Designing an antibody against a PaaX-like repressor domain

The target is the transcriptional repressor PaaX-like C-terminal domain-containing protein from Candidatus Shapirobacteria: MRQEKFADEERLNDSILISSLGKDGTIGNQDLSDLLVNVYKLTDLNEKYKNYILTVKENKSTKEQLIFHYLNILGNDPQLPFPLLPEWWLGNTAFKHFYKISH

The starting antibody Fv, numbered sequentially along each chain, is: VH: QVQLQESGGDLVKPGGSLRLSCAASGFTSSSHIDNWVRQAPGKGLEWLSSINRDGNNINYADSVKGRFTISRDNAKNSLYLQMNSLRAEDTAVYYCAREELTSSSGFGLDYWGQGTLVTVSS VL: QSALTQPPSASGSPGQSVTISCTGTSSDVEGFGFVSWYQQHPGKAPKLMIYEHSKRPSGVPDRFSGSKSGNTASLTVSGLQAEDEADYFCSSDTYDFTYVFGGGTKLTVL

Co-folded model of the target and the binder:
């Protein structure tokens, strides 16, 4: 449980956005994106999406196993808006595979 | 230590058939996708087909779909490309290439063979 | 059909840096999948130089670097050496488990 360490992670995100709007261009989209990568550990989350895509390509798992795999990753994803995500983000690619498997 | 080696390239008339082989050696038992890629003389690389280790994820480029069939024999560590209805534009060096699917690799063709020449000419 | 556009040639003097671009034609903001770069000397098989946009396989010098911004991937060769004269191909995997290659760039060392 990370509540006491990041109890205000959602509120920190809102504070960063409000601060950016209140500042005279001090934080650009790239600077904010770099900060959010560290705050939300997006590199680690992105590796989980990469491993999901690898598991799909391997095609050894059942449909149910692939669905559970994706949903387990998604459950820990803050689901930041596109402008806040880094250019290397794999979540969209992973979602397209999940959508194809689920439907 | 690891090696991919193509064989079976030959001179064939248009409309003919040819089967290429690719022997893999020195690889550890790992998850991978094997690929065929060709290169016409003086031209760039063209991806043709892929097959995963279990043979249940097979894909083809539109240019060869319906004419070429990829297959594998895991007991022999071998990859095959059956080429039918050959055309002059199929003249190329044919490479096999392996994508290893690990957390420290993947999404790139890590290993390549030396290539085998297929010439389609009347 | 290729969806990846590369300049047909690039050149530089020894010790300089050269950047080769690779641009997707997709209208999707996601662009292409994972970008890789291959070096090919005449008569030789291609060699993987960069995978996952910017990662180097073991044994590839760090003077080879890759990046991606939007629909454009770039390979930068710094500290250019004579042996870097070769053809360079970008590639991307697609959502349908296929690969596409760029048309290739001939790098000349002057």
């Amino acid at each position: 449980m990370r509540q006491e360490k990041f109890a205000d992670e959602e509120r920190l995100n809102d504070s960063i956005l409000i601060s950016s709007l209140g500042k005279d261009g001090t934080i650009g989209n790239q600077d904010l994106s770099d900060l959010l990568v560290n705050v939300y550990k997006l590199t680690d989350l992105n590796e989980k999406y990469k491993n999901y895509i690898l598991t799909v390509k391997e095609n050894k798992s059942t449909k149910e196993q692939l669905i559970f795999h994706y949903l387990n990753i998604l459950g820990n994803d803050p689901q930041l808006p596109f402008p806040l995500l880094p250019e290397w983000w794999l979540g969209n690619t992973a979602f397209k595979h999940f959508y194809k498997i689920s439907h | 230590q690891v090696q991919l080696q193509e064989s079976g390239g030959d001179l064939v008339k248009p409309g003919g058939s040819l089967r290429l082989s690719c022997a893999a050696s020195g690889f550890t038992s790992s998850s991978h996708i094997d690929n065929w890629v060709r290169q016409a003389p003086g031209k760039g690389l063209e991806w043709l087909s892929s097959i995963n280790r279990d043979g249940n994820n097979i894909n083809y480029a539109d240019s060869v779909k319906g004419r070429f069939t990829i297959s594998r024999d895991n007991a022999k560590n071998s990859l095959y490309l059956q080429m039918n209805s050959l055309r002059a534009e199929d003249t190329a060096v044919y490479y096999c290439a392996r994508e290893e699917l690990t957390s420290s690799s993947g999404f790139g063709l890590d290993y390549w063979g030396q290539g085998t020449l297929v010439t389609v000419s009347s | 059909q290729s969806a990846l556009t590369q300049p047909p040639s690039a050149s530089g003097s020894p010790g300089q840096s050269v950047t080769i671009s690779c641009t997707g034609t997709s209208s999707d903001v996601e662009g292409f999948g994972f970008v890789s770069w291959y070096q090919q000397h005449p008569g030789k098989a291609p060699k993987l130089m960069i995978y996952e946009h910017s990662k180097r396989p073991s044994g590839v010098p760090d003077r080879f670097s890759g990046s991606k911004s939007g629909n454009t991937a770039s390979l930068t060769v710094s500290g250019l050496q004579a042996e870097d004269e070769a053809d360079y191909f970008c590639s991307s995997d697609t959502y349908d488990f296929t690969y596409v290659f760029g048309g290739g760039t001939k790098l000349t060392v002057l």

All structures and binding effects here come from computation rather than experiment.

Problem: The starting design is the parent until a mutant outranks it. Heavy Asn52 hydrogen-bonds to the backbone of target Glu58, and light Phe34 packs against target Leu90. What does heavy N52F/light F34K do?

Solution: It scores below the parent and docks differently. Heavy Phe52 meets target Phe95 and Tyr99, while light Lys34 grazes target Thr93. Swapping polar and hydrophobic character at both sites probably unsettles the original fit.

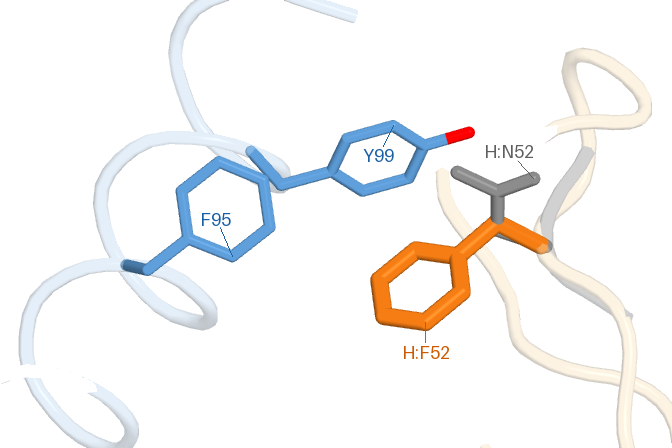
Heavy N52F near target Phe95 and Tyr99, with the parent overlaid on the mutant's pose: old side chain gray, new one orange, target residues blue. Throughout, dashed lines are the polar contacts of just the one model drawn; the discussion ignores those that don't recur across predictions.

Problem: Heavy Glu99 forms a salt bridge with target Lys57, and heavy Leu101 packs against target Leu54, Lys57 and Glu58. How does heavy E99T/L101M fare?

Solution: The modelled interface deteriorates. Met101 keeps leucine's partners, but Thr99 has none, and heavy Phe107 leaves target Lys50. Threonine may be too short to reach Lys57.

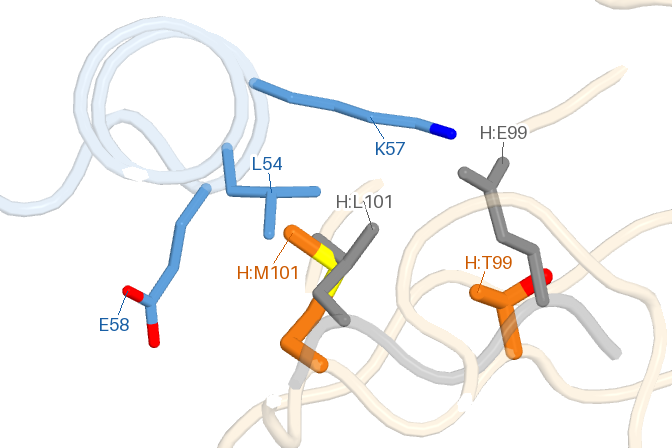
Heavy E99T/L101M with target Leu54, Lys57 and Glu58.

Problem: Heavy Ser31 hydrogen-bonds to target Glu58, and light Tyr95 rests on target Lys96. What follows from heavy S31W/light Y95H?

Solution: The mutant ranks lower, in a different pose. Heavy Trp31 lies against target Lys63, Leu66 and Ile101, and light His95 has no lasting contact. Tryptophan may not fit serine's small polar site.

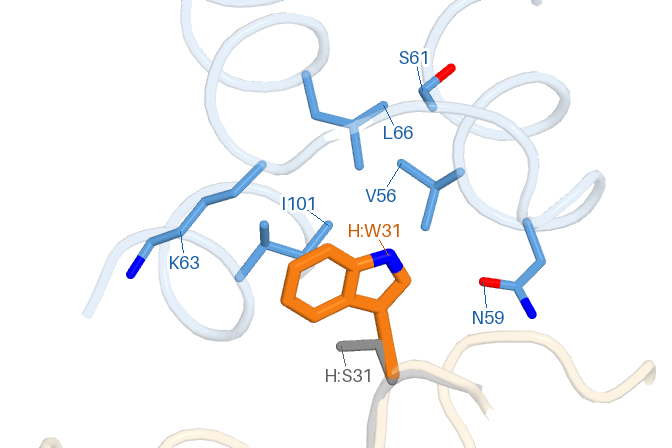
Heavy S31W near target Lys63, Leu66 and Ile101, with the parent overlaid on the mutant's pose.

Problem: Heavy E99Q/light F34Y neutralizes the salt-bridge partner of target Lys57 and adds a hydroxyl to the ring on target Leu90. Does it matter?

Solution: It scores level with the parent. Light Tyr34 still covers Leu90, while heavy Gln99 only brushes Lys57. The charge seems dispensable here, perhaps because glutamine preserves glutamate's length.

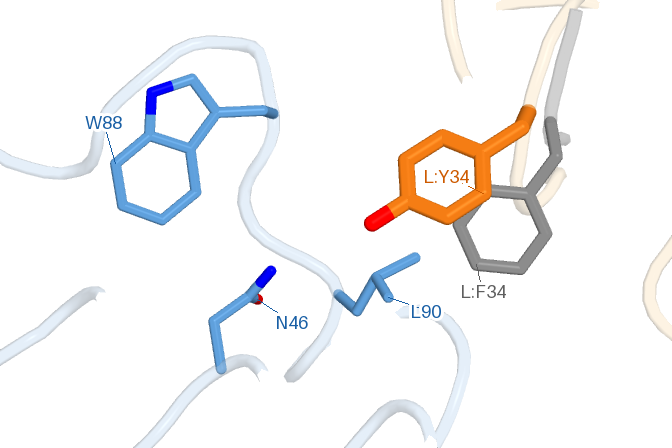
Light F34Y with target Asn46, Trp88 and Leu90.

Problem: Heavy His32 has no regular target partner, and light Tyr95 packs against target Lys96. What about heavy H32Y/light Y95F?

Solution: Predicted binding is about unchanged. Heavy Tyr32 finds no partner either, and light Phe95 stays on Lys96, suggesting the hydroxyl is unnecessary. Heavy Phe107 loses contact with target Lys57 without evident cost.

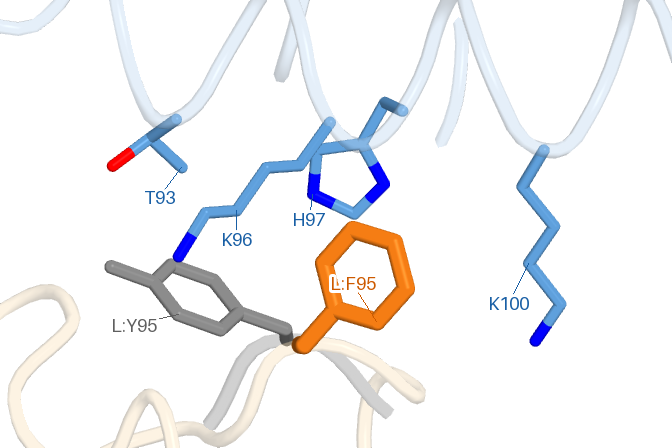
Light Y95F with target Thr93, Lys96, His97 and Lys100.

Problem: Heavy Asn56 packs against target Asn59 and hydrogen-bonds to it through side chain and backbone. Light Asp28 forms a salt bridge with target Lys96. Where does heavy N56Y/light D28V land?

Solution: It is predicted to bind more weakly. Heavy Tyr56 scarcely reaches Asn59, and light Val28 contacts nothing steadily. Light Phe34 gains target Ile53, but this apparently cannot offset the polar losses.

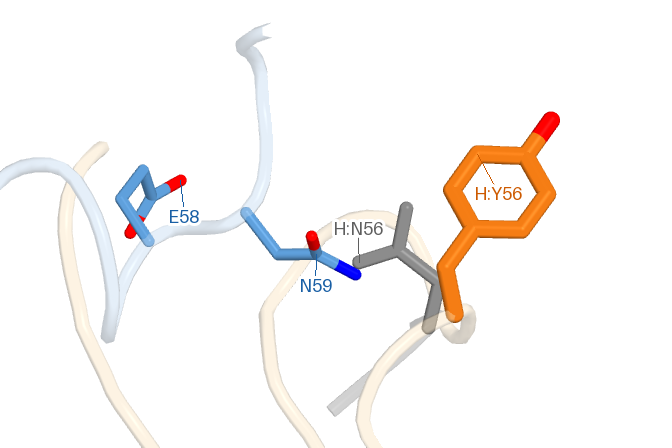
Heavy N56Y with target Glu58 and Asn59.

Problem: Heavy E99S/light Y95F changes the glutamate paired with target Lys57 and the ring on target Lys96. What happens?

Solution: The pair is predicted to diminish binding. Light Phe95 spreads across target Lys96, His97 and Lys100, but heavy Ser99 loses Lys57, as does light Asp93, its other salt-bridge partner. With serine and threonine in losing mutants and glutamine tolerated, length at heavy 99 seems to matter.

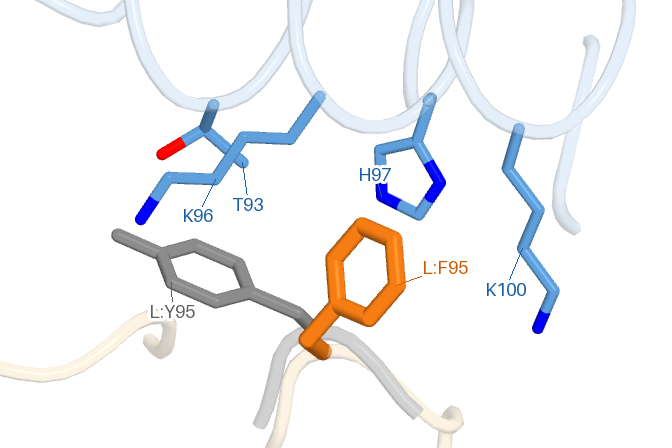
Light Y95F with target Thr93, Lys96, His97 and Lys100.

Problem: Heavy Leu101 lies against target Leu54, Lys57 and Glu58, and light Glu30 pairs with target Lys96. How does heavy L101R/light E30W compare?

Solution: It scores below the parent. Heavy Arg101 gains a salt bridge to Glu58 but leaves Lys57, and light Trp30 trades Lys96 for target Asn92. Heavy Phe107 and light Asp93 also lose Lys57, and heavy Ser103 loses its backbone hydrogen bond to target Lys50. A positive charge near these lysines may be disruptive.

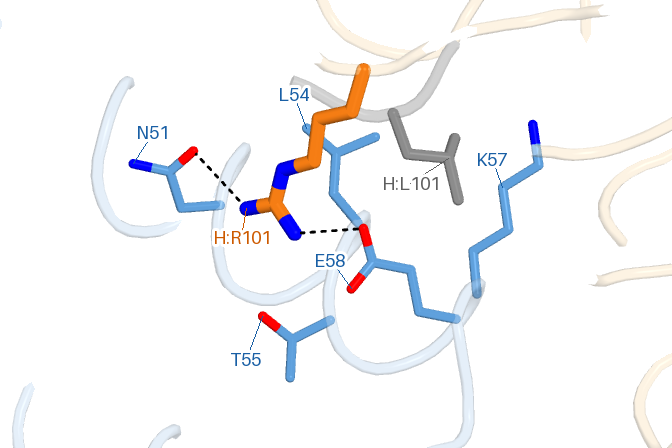
Heavy L101R with target Leu54, Lys57 and Glu58.

Problem: Heavy Asp54 grazes target Lys60, and heavy Thr102 grazes target Lys50 and Leu54. What comes of heavy D54Y/T102E?

Solution: The rank hardly moves. Tyr54 packs against Lys60, Glu102 has no stable partner, and light Asp93 loses its bridge to target Lys57. Gains and losses may cancel.

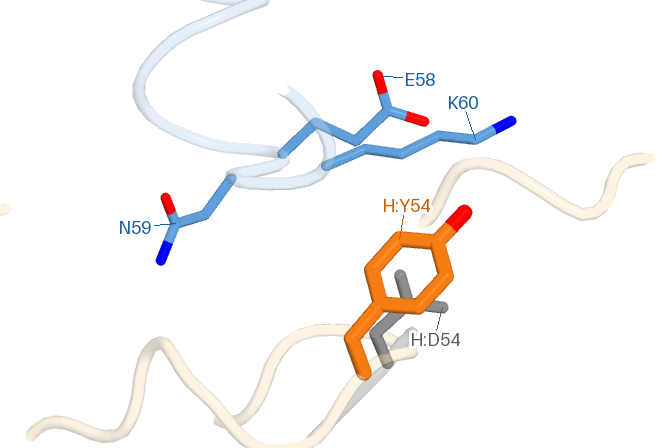
Heavy D54Y with target Glu58, Asn59 and Lys60.

Problem: Heavy Asn56 hydrogen-bonds to target Asn59, while light Asp96 only skims target Lys100. What is the effect of heavy N56Y/light D96N?

Solution: The mutant ranks far lower, and its pose is too uncertain for contacts to explain why. Both mutants carrying heavy Tyr56 lose ground, which casts suspicion on that residue without isolating it.

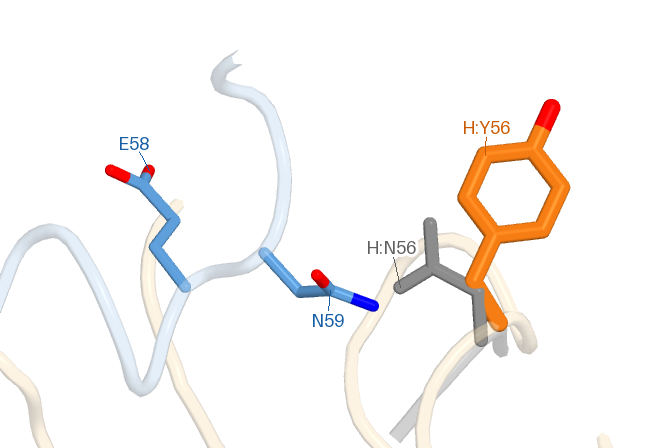
Heavy N56Y with target Glu58 and Asn59.

Problem: Heavy Ile33 packs against target Lys57, and light Gly33 makes no lasting contact. What does heavy I33V/light G33I do?

Solution: The modelled interface improves, and this mutant becomes the parent. Heavy Val33 keeps Lys57, and light Ile33 reaches target Thr93, although heavy Phe107 and light Asp93 lose Lys57. Adding hydrophobic surface where glycine offered none is a plausible gain, but either mutation could be responsible.

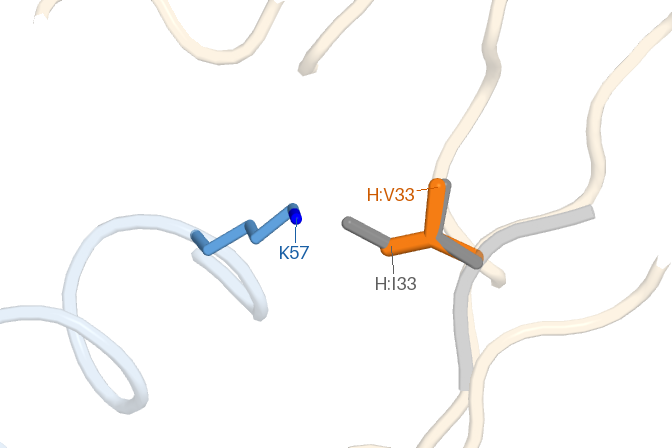
Heavy I33V with target Lys57.

Problem: In this parent, heavy Asn56 still hydrogen-bonds to target Asn59, and light Tyr95 packs against target Lys96 while its backbone bonds to target His97. How does heavy N56H/light Y95F fare?

Solution: It ranks alongside the parent. Heavy His56 barely meets Asn59, and heavy Asn52 loses a bond to the backbone of target Lys57. Light Phe95 packs against target Lys96, His97 and Lys100, perhaps compensating. Asparagine's bonds thus appear expendable here, so tyrosine's bulk may have been the earlier difficulty.

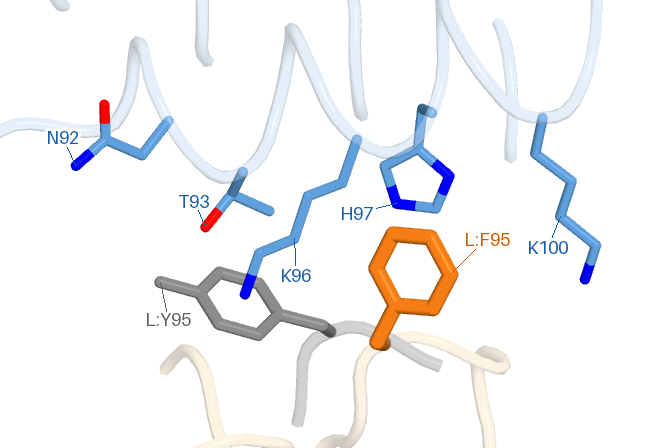
Light Y95F with target Thr93, Lys96, His97 and Lys100.

Problem: Heavy Asn52 bonds to the backbone of target Lys57 and Glu58, and heavy Phe107 covers target Lys50, Ile53 and Leu54. What about heavy N52T/F107Y?

Solution: This mutant is predicted to bind more weakly. Thr52 only brushes its partners, and Tyr107 loses Ile53. Hydrogen bonds from heavy Asn56 to target Asn59 and light Tyr95 to target His97 also go. Threonine may be too short, or the added hydroxyl may suit the hydrophobic patch poorly.

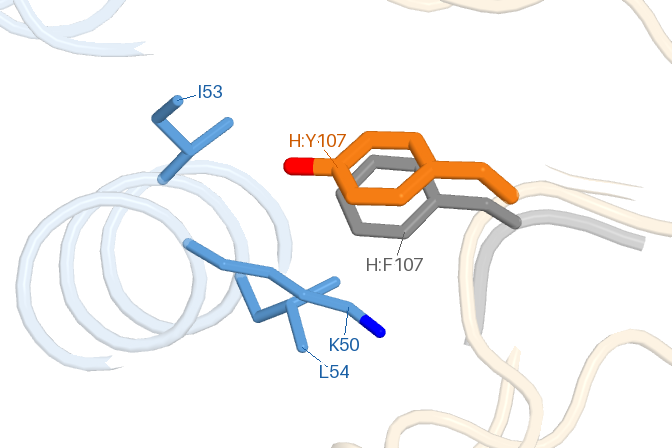
Heavy F107Y with target Lys50, Ile53 and Leu54.

Problem: Heavy Asp54 now forms a salt bridge with target Lys60, and light Phe97 packs against target Ile53, Val56, Lys57 and His97. Where does heavy D54G/light F97G rank?

Solution: Far below the parent. Neither glycine holds the target. Heavy Phe107 regains Lys57, but heavy Val33 and Asn52 lose it, and light Tyr95 loses its bond to His97. The cavity left by the ring is a likely cause, though added loop flexibility and the lost bridge may contribute.

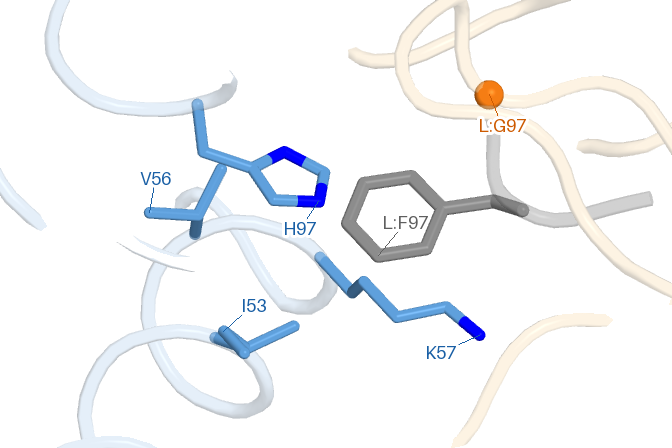
Light F97G with target Ile53, Val56, Lys57 and His97.

Problem: Heavy Asp110 has no steady target contact, while light Tyr95 packs against target Lys96 and bonds through its backbone to target His97. What follows from heavy D110E/light Y95F?

Solution: The pair is predicted to boost binding and is kept. Light Phe95 packs against Lys96 and His97, and heavy Glu110 still has no partner. Heavy Asn52 loses its bond to target Lys57, and light Asp96 its bridge to target Lys100. These contacts do not explain the gain, and Y95F brought no improvement in its other pairings.

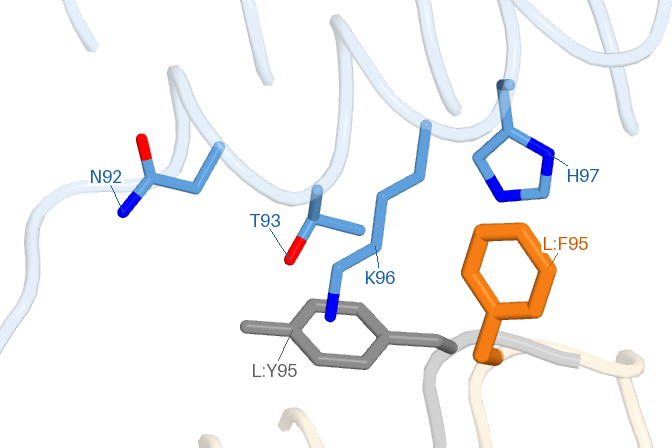
Light Y95F with target Asn92, Thr93, Lys96 and His97.

The best design carries heavy I33V/D110E and light G33I/Y95F. It scores far above the start, with a moderately confident predicted interface: VH: QVQLQESGGDLVKPGGSLRLSCAASGFTSSSHVDNWVRQAPGKGLEWLSSINRDGNNINYADSVKGRFTISRDNAKNSLYLQMNSLRAEDTAVYYCAREELTSSSGFGLEYWGQGTLVTVSS VL: QSALTQPPSASGSPGQSVTISCTGTSSDVEGFIFVSWYQQHPGKAPKLMIYEHSKRPSGVPDRFSGSKSGNTASLTVSGLQAEDEADYFCSSDTFDFTYVFGGGTKLTVL

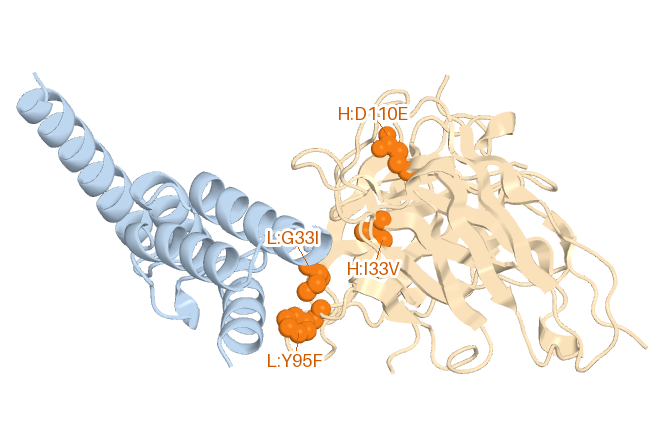
The final complex, with target pale blue, antibody pale orange and mutated side chains as orange spheres.

What does this target want? The predictions favor hydrophobic cover for its helical face: leucine at heavy 101 and phenylalanine at heavy 107 around target Leu54, and phenylalanine at light 97 against target Val56, Lys57 and His97. They also favor aromatic rings at light 34, on target Leu90, and light 95, on target Lys96 and His97, with heavy Val33 and light Ile33 taken as a pair.

Around this packing, the favored residues are polar: heavy Ser31, Asn52, Asn56 and Asn57 hydrogen-bond along target residues 57 to 59. Heavy 99 seems to need a long polar side chain near target Lys57, and light Glu52, never varied, pairs with target Lys50.

With the caution that mutations always came in pairs, the predictions argue against bulky rings at heavy 31, 52 and 56, short residues at heavy 99, positive charge at heavy 101 or light 34, hydrophobic replacements for the acids at light 28 and 30, and removing the ring at light 97.